# Shaping an antibody interface against a DUF2442 protein

The starting design was an antibody Fv set against a bacterial DUF2442 domain-containing protein. All structures were computed, and the effect of each mutation was inferred from a prediction of the interface, not measured.

Target: MFYKIKDVKPLPEYNLLINFVNGECKQYNVASLFNKFESFKTLSNVKGLFEQVQVDSGGYGISWNDDIDLSCNELWENGRVVDYV

Starting design: VH: EVQLVQSGAEVKKPGASVKVSCKASGYSFDDNEFHWVRQAPGQGLEWIGGIDPELGRTKYRQKFQGRVTMTADTSTSTVYMELSSLRSEDTAVYYCARARVISRGIFATRFLDVWGQGTLVTVSS VL: DVQVTQSPSSLSASVGDRVTITCRSSQSVSSTYGRDTSSWYLHKPGKAPQLLIYEISNRASGVPDRFSGSGSGTDFTLTISSLQPEDFATYYCMQSLRDRFTFGQGTKVEIK

Co-folded model of the target and the binder:
Amino acid sequence: MFYKIKDVKPLPEYNLLINFVNGECKQYNVASLFNKFESFKTLSNVKGLFEQVQVDSGGYGISWNDDIDLSCNELWENGRVVDYV
Amino acid sequence: EVQLVQSGAEVKKPGASVKVSCKASGYSFDDNEFHWVRQAPGQGLEWIGGIDPELGRTKYRQKFQGRVTMTADTSTSTVYMELSSLRSEDTAVYYCARARVISRGIFATRFLDVWGQGTLVTVSS
Amino acid sequence: DVQVTQSPSSLSASVGDRVTITCRSSQSVSSTYGRDTSSWYLHKPGKAPQLLIYEISNRASGVPDRFSGSGSGTDFTLTISSLQPEDFATYYCMQSLRDRFTFGQGTKVEIK
């Protein structure tokens, strides 16, 4: 089962606000991946790249470039349910 | 069982547009991603782009950006590909295909598991 | 865009031969973290392409076990362990990078 993404918004400190197609909203901190995956460190090293995040055409993931992407199910399983601030 | 049935062959003049349809049957249309692939005579397979019918979101190969439009009609379970400003080099068999998506770790992967029968588009003066 | 090169572009072989086709991409699309994006397709004239192998090494439903896939990084291989008369076709590898696809140029397999 896939928890497809409707849209994604970059927030400060490498946080993402994710709206899912099912209506749920979650926040996910990408910095937690910097020590696990070398390609993700580029998000902190290249100015402006983090803010270029896009949802893939099917909503099955998000990406910043050809080397850096995340699946919708990762964002769902490890995101935190949020209310609007 | 999923089946993809495409519209019939078309003959077009240079500068015209063509719109090819691909009707899905056998299960929920909204849960799938659909892609278009073509093969020109004597050439290999070439990916054109894809659409998610549920979100209406598209991705096109850069070479086709500005000339291709993909749309979906969820009420008829049909996806469409329109290619404009046709040239003789656009003569090809055009296939639609369903992409299967699999979640793997922090990534998702894709492959084309169900294909339509193909639509021959001939562009001749 | 990822560029994909197949080798060889064509071959001739006898029934019963072991056939190996290789595919090389310009970028690593098979990540060590389980991102398996390489797949293989069979295409015969006048027919739709047919999925053979997905995620590098998994056979699609109904595909004979003489077909196998392997590889990692930028290099991927399709193997036909014992070539049969019905296996003459053009074979394509495809690399999937997120929501984009790139096909190799194809390998035509002719049976002697």
């Amino acid at each position: 089962m896939f928890y497809k993404i409707k849209d994604v918004k970059p927030l400060p400190e490498y946080n993402l606000l994710i709206n899912f197609v099912n209506g749920e909203c979650k926040q996910y901190n990408v910095a937690s991946l910097f020590n696990k995956f070398e390609s993700f460190k580029t998000l902190s090293n290249v100015k402006g790249l983090f803010e270029q995040v896009q949802v893939d055409s099917g909503g099955y993931g998000i990406s910043w470039n050809d080397d850096i992407d995340l699946s919708c199910n990762e964002l769902w399983e490890n995101g935190r349910v949020v209310d609007y601030v | 069982e999923v089946q993809l049935v495409q519209s019939g062959a078309e003959v077009k003049k240079p500068g015209a547009s063509v719109k090819v349809s691909c009707k899905a049957s056998g299960y929920s249309f909204d849960d799938n991603e659909f892609h278009w692939v073509r093969q020109a005579p004597g050439q290999g397979l070439e990916w054109i782009g894809g659409i998610d019918p549920e979100l209406g979101r598209t991705k096109y190969r850069q070479k086709f950006q500005g000339r291709v439009t993909m749309t979906a009609d969820t009420s008829t379970s049909t996806v469409y590909m329109e290619l404009s400003s046709l040239r003789s080099e656009d003569t090809a068999v055009y296939y639609c295909a369903r992409a299967r998506v699999i979640s793997r770790g922090i990534f998702a992967t894709r492959f084309l598991d169900v294909w339509g029968q193909g639509t021959l588009v001939t562009v001749s003066s | 865009d990822v560029q994909v090169t197949q080798s060889p572009s064509s071959l001739s072989a006898s029934v019963g031969d072991r056939v190996t086709i290789t595919c090389r991409s310009s970028q690593s699309v098979s990540s060590t973290y389980g991102r398996d994006t390489s797949s293989w397709y069979l295409h015969k004239p006048g027919k739709a392409p047919q999925l053979l192998i997905y995620e590098i090494s998994n056979r699609a439903s109904g595909v004979p076990d003489r077909f196998s896939g392997s590889g990692s990084g930028t290099d991927f291989t399709l193997t036909i362990s014992s070539l049969q008369p019905e296996d003459f076709a053009t074979y394509y590898c495809m690399q999937s990078l997120r929501d984009r696809f790139t096909f190799g140029q194809g390998t035509k397999v002719e049976i002697k």

Numbering runs sequentially along each chain, without an antibody scheme. Binder residues are marked HC (heavy chain) or LC (light chain), and unmarked residues belong to the target.

In the starting model, CDR-H3 supplied the main hydrophobic contacts. HC Val101 lay against Phe2 and Tyr60, while HC Ile106 nestled among Phe37, Phe40, Leu70 and Glu74 and paired its backbone with that of Ser71. HC Asp52 and HC Glu54 formed salt bridges with Lys4, and LC arginines faced the acidic Asp66 and Asp69.

## 1. HC V101E + I106Q

HC V101E + I106Q ranked lower than the starting design. Both CDR-H3 mutations put polar groups where aliphatic side chains had met aromatic rings, plausibly a poor match. The variant could not be placed reliably, however, and neither mutation could be blamed individually.

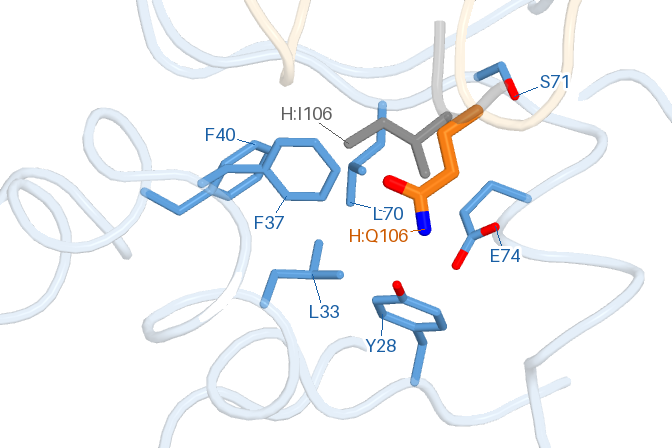
HC I106Q, overlaid on the starting pose near Phe37, Phe40 and Leu70, with the old side chain gray, the new one orange and target residues blue. Only one of the repeated predictions is pictured each time, with dashes for its possible hydrogen bonds; the description keeps to bonds found in a majority of the models.

## 2. HC S103G

HC S103G underperformed in silico. The CDR-H3 serine had rested against Phe2. Glycine removed that side chain and may have loosened the loop, but the resulting pose was too uncertain to confirm this.

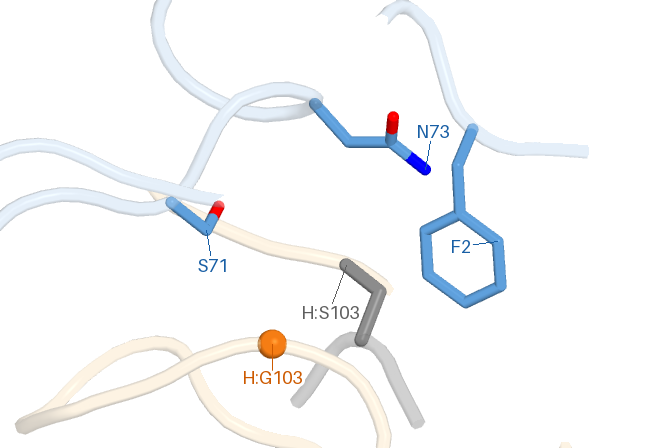
HC S103G with target Phe2, Ser71 and Asn73.

## 3. HC D31M

HC D31M left the ranking about level and was not kept. This CDR-H1 position hydrogen-bonded to Tyr60 through its backbone both before and after, which probably explained the tolerance for a very different side chain.

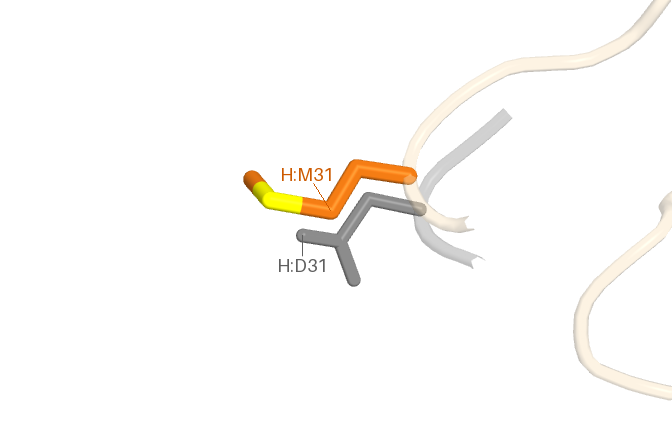
HC D31M, with no target residue near enough to draw.

## 4. LC Y33W

LC Y33W made little predicted difference, so the starting design remained the current lead. Tryptophan leaned on Phe37 as the CDR-L1 tyrosine had, suggesting that either ring could serve. Elsewhere, LC Arg98 lost a hydrogen bond to the Asp66 backbone.

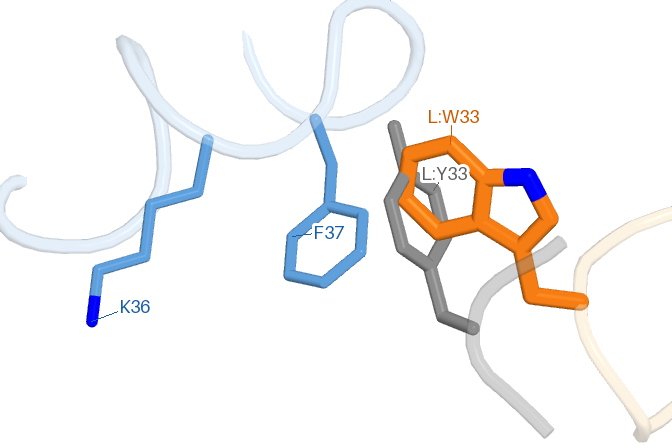
LC Y33W beside target Lys36 and Phe37.

## 5. HC A99V + I102K

HC A99V + I102K ranked higher and became the current lead. The contacts did not explain why. Within CDR-H3, HC position 99 made no consistent target contact in either form, and HC position 102 only grazed Phe2. An effect on loop shape was possible, but neither mutation could be credited alone.

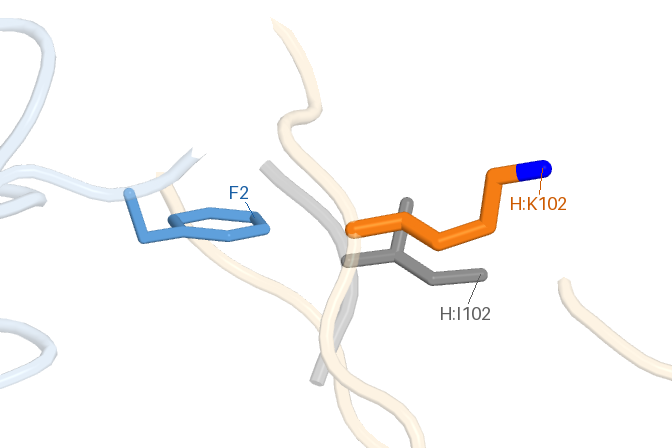
HC I102K near target Phe2.

## 6. HC F107K + LC R98N

HC F107K + LC R98N was predicted to weaken binding. HC Lys107 preserved the phenylalanine's contact with Asp69 and added a salt bridge to it. In CDR-L3, LC Arg98 had formed salt bridges with Asp56 and Asp66 and touched Ser63 and Asp69, whereas asparagine retained only a hydrogen bond to the Asn65 backbone. Losing that network may have outweighed the new charge pair, although the mutations were not separated.

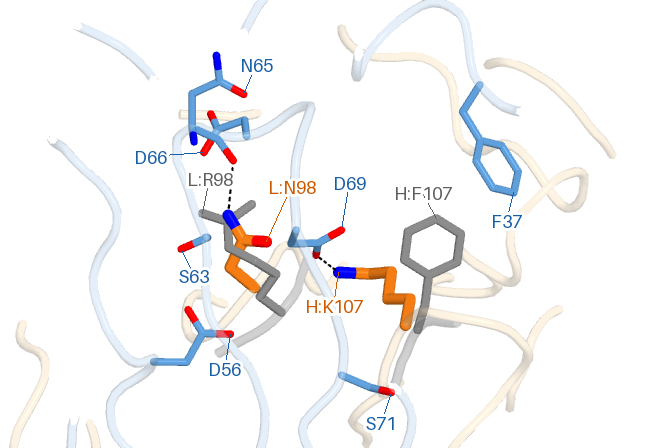
HC F107K + LC R98N among target Asp56, Asn65, Asp66 and Asp69.

## 7. HC V101S

HC V101S ranked below the current lead. Valine had contacted Phe2 and Tyr60, and the serine variant yielded no dependable pose. Like the earlier glutamate, a polar side chain probably suited these rings poorly.

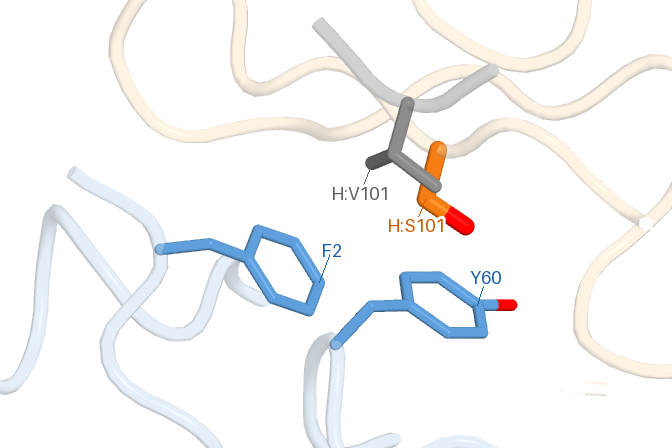
HC V101S with target Phe2 and Tyr60.

## 8. HC I106L

HC I106L brought a predicted loss. Leucine maintained the hydrogen bonding to Ser71 and the packing against Phe37, Leu70 and Glu74, but no longer reached Phe40. Because the residues are isomers, the pocket appeared sensitive to where the side chain branched.

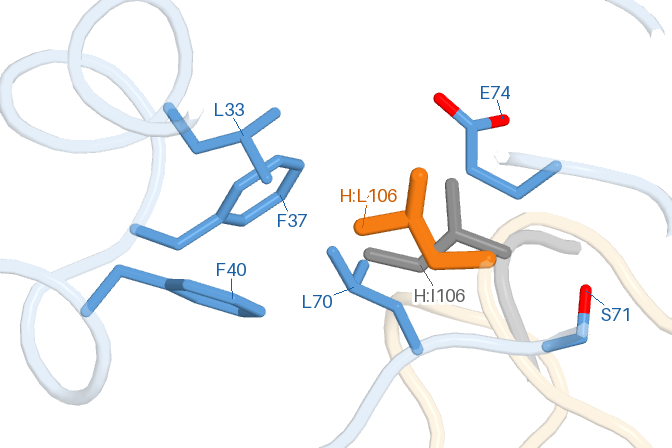
HC I106L among target Leu33, Phe37, Phe40 and Leu70.

## 9. HC F107M

With HC F107M, the design underperformed in silico. The CDR-H3 phenylalanine had lain against Asp69. Flexible methionine may have been a poor substitute for a rigid ring, though no trustworthy pose emerged to support that reading.

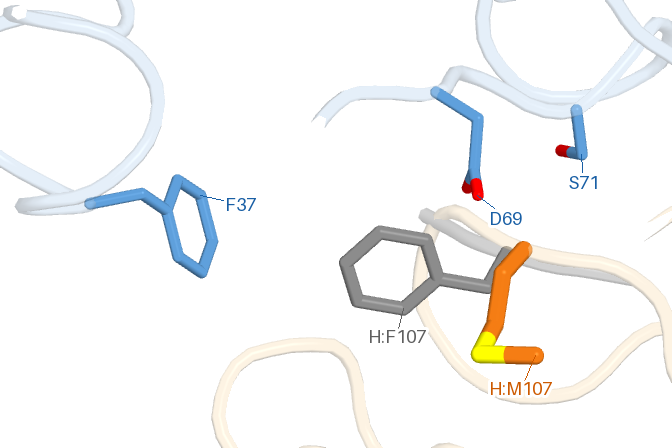
HC F107M near target Phe37, Asp69 and Ser71.

## 10. HC R110Q

HC R110Q ranked about even with the current lead and was set aside. The CDR-H3 arginine had hydrogen-bonded to the Ser57 backbone and pressed against Tyr60, while glutamine merely brushed Tyr60. The arginine therefore seemed to offer little net benefit, although a new hydrogen bond from HC Glu33 to Ser57 may have compensated.

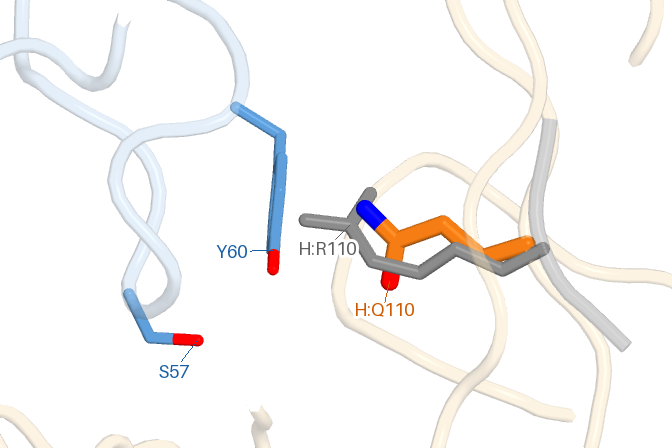
HC R110Q with target Ser57 and Tyr60.

## 11. LC R35Y

LC R35Y was predicted to weaken binding. The CDR-L1 arginine had formed a salt bridge with Asp69 and hydrogen-bonded to the backbones of Asp66 and Asp67. Tyrosine found no lasting contact, suggesting that this acidic stretch preferred a long, positively charged hydrogen-bond donor.

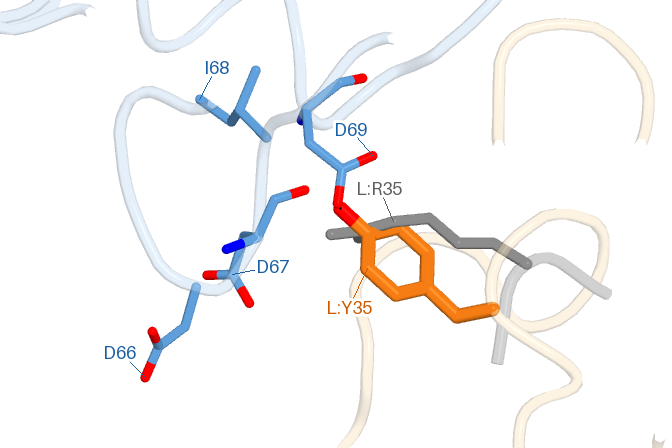
LC R35Y beside target Asp66, Asp67 and Asp69.

## 12. HC R110F

HC R110F outperformed the current lead in silico and was carried forward. Phenylalanine gave up the hydrogen bond to Ser57 but stayed against Tyr60. Given the neutral result with glutamine, removing the charge seemed insufficient, and an aromatic partner for Tyr60 was the likelier benefit. Contacts also shifted elsewhere, with HC Lys59 gaining a hydrogen bond to Ser57 and LC Arg98 a salt bridge to Asp69.

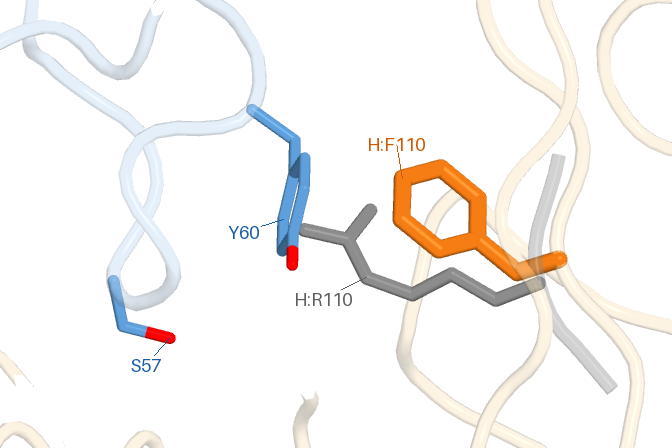
HC R110F with target Ser57 and Tyr60.

## 13. HC V101M + I106L

HC V101M + I106L produced a large predicted loss. HC Met101 still met Phe2 and Tyr60, but HC Leu106 lacked the isoleucine's contacts with Leu33 and Phe40, and HC Phe107 lost touch with Phe37. The drop exceeded that for HC I106L alone, hinting that the longer methionine also fitted poorly, although those variants came from different leads.

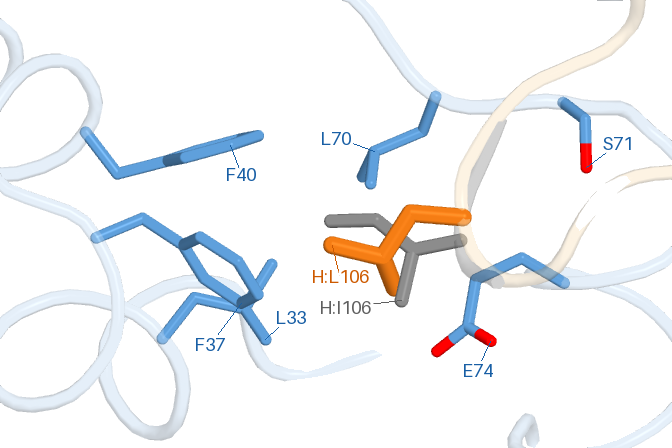
HC I106L with target Leu33, Phe37, Phe40 and Leu70.

## 14. HC E33M

HC E33M gave a predicted gain, and the variant became the current lead. In the preceding lead, this CDR-H1 glutamate had only rested against Tyr60, with no salt bridge. Methionine held that contact and also packed against Gly58. A neutral side chain plausibly filled the space without the cost of shielding a carboxylate from water.

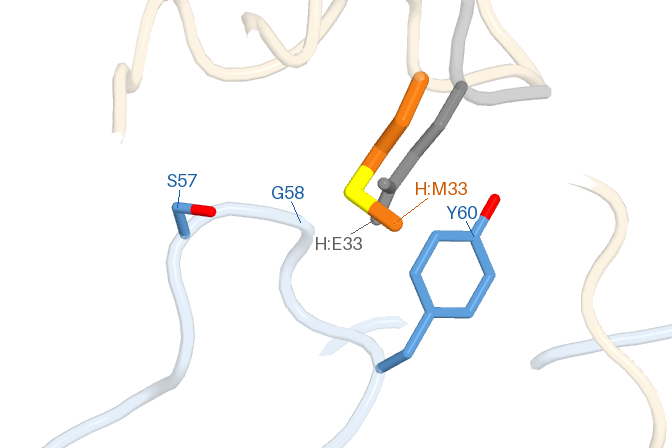
HC E33M near target Ser57, Gly58 and Tyr60.

## 15. LC Y33L + D99N

LC Y33L + D99N ranked far lower. LC Leu33 still touched Phe37 but lost the tyrosine's packing and hydrogen bond at Ser39. In CDR-L3, LC Asp99 had packed against Ser57 and hydrogen-bonded to its backbone and side chain, whereas asparagine kept only the side-chain bond. This variant alone could not show which loss mattered more.

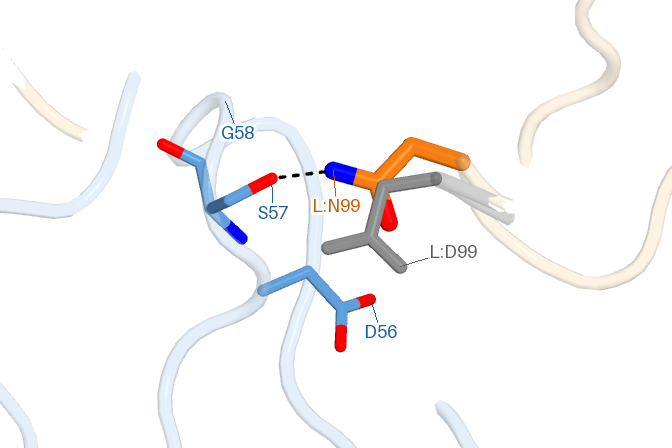
LC D99N beside target Asp56, Ser57 and Gly58.

## 16. LC D99N

LC D99N by itself was predicted to weaken binding sharply. The packing and backbone hydrogen bond at Ser57 again disappeared, as did the salt bridge from LC Arg98 to Asp69. The aspartate had sat near the like-charged Asp56, but its hold on Ser57 apparently outweighed any repulsion. This mutation could thus have accounted for the preceding result, leaving the effect of LC Y33L unresolved.

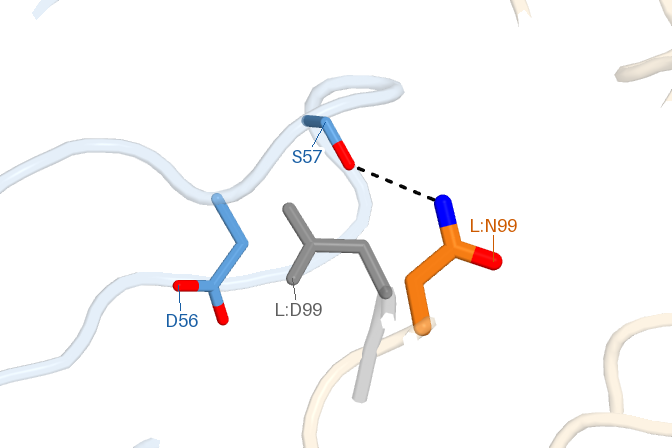
LC D99N with target Asp56 and Ser57.

## 17. HC R57I

HC R57I greatly underperformed in silico. Isoleucine preserved the CDR-H2 arginine's contact with target Ser57 but could not replace its hydrogen bond to the Lys6 backbone. The position probably needed both reach and a donor group.

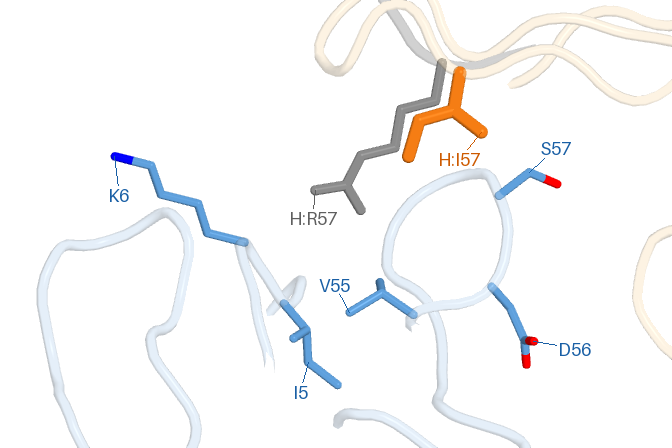
HC R57I near target Lys6, Val55 and Ser57.

## What the predictions favored

The best design carried HC E33M + A99V + I102K + R110F. It ranked far higher than the start, and its interface was predicted with confidence.

Final design: VH: EVQLVQSGAEVKKPGASVKVSCKASGYSFDDNMFHWVRQAPGQGLEWIGGIDPELGRTKYRQKFQGRVTMTADTSTSTVYMELSSLRSEDTAVYYCARVRVKSRGIFATFFLDVWGQGTLVTVSS VL: DVQVTQSPSSLSASVGDRVTITCRSSQSVSSTYGRDTSSWYLHKPGKAPQLLIYEISNRASGVPDRFSGSGSGTDFTLTISSLQPEDFATYYCMQSLRDRFTFGQGTKVEIK

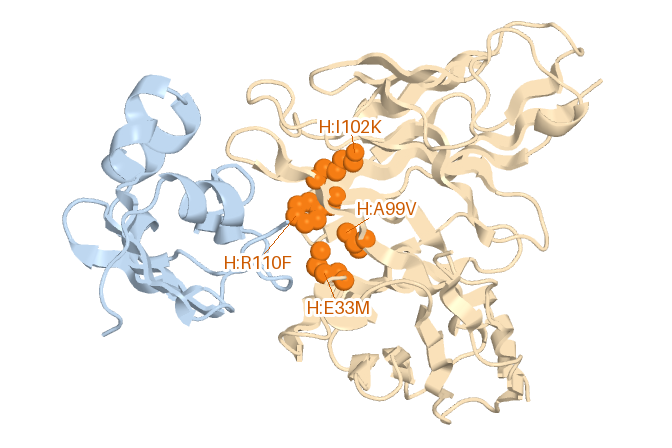
The final complex, with the target pale blue, the binder pale orange and side chains that differ from the start as orange spheres.

On the target's nonpolar surfaces, the predictions favored closely fitting hydrophobic residues: HC Val101 against Phe2 and Tyr60, HC Ile106 among Phe37, Phe40 and Leu70, and HC Met33 and HC Phe110 around Tyr60. They also favored retaining HC Ser103 and the ring of HC Phe107. HC Val99 and HC Lys102 helped as a pair for unclear reasons, while HC position 31 tolerated methionine and LC position 33 tryptophan.

On the polar surfaces, they favored LC Arg35 and probably LC Arg98 facing the target's aspartates, LC Asp99 at Ser57, and HC Arg57 reaching the Lys6 backbone. HC Asp52 and HC Glu54 remained paired with Lys4 but were never varied. The changes to avoid were polar or differently branched replacements at the CDR-H3 hydrophobic anchors, loss of those arginines, and neutralizing LC Asp99 merely because a like charge lay nearby.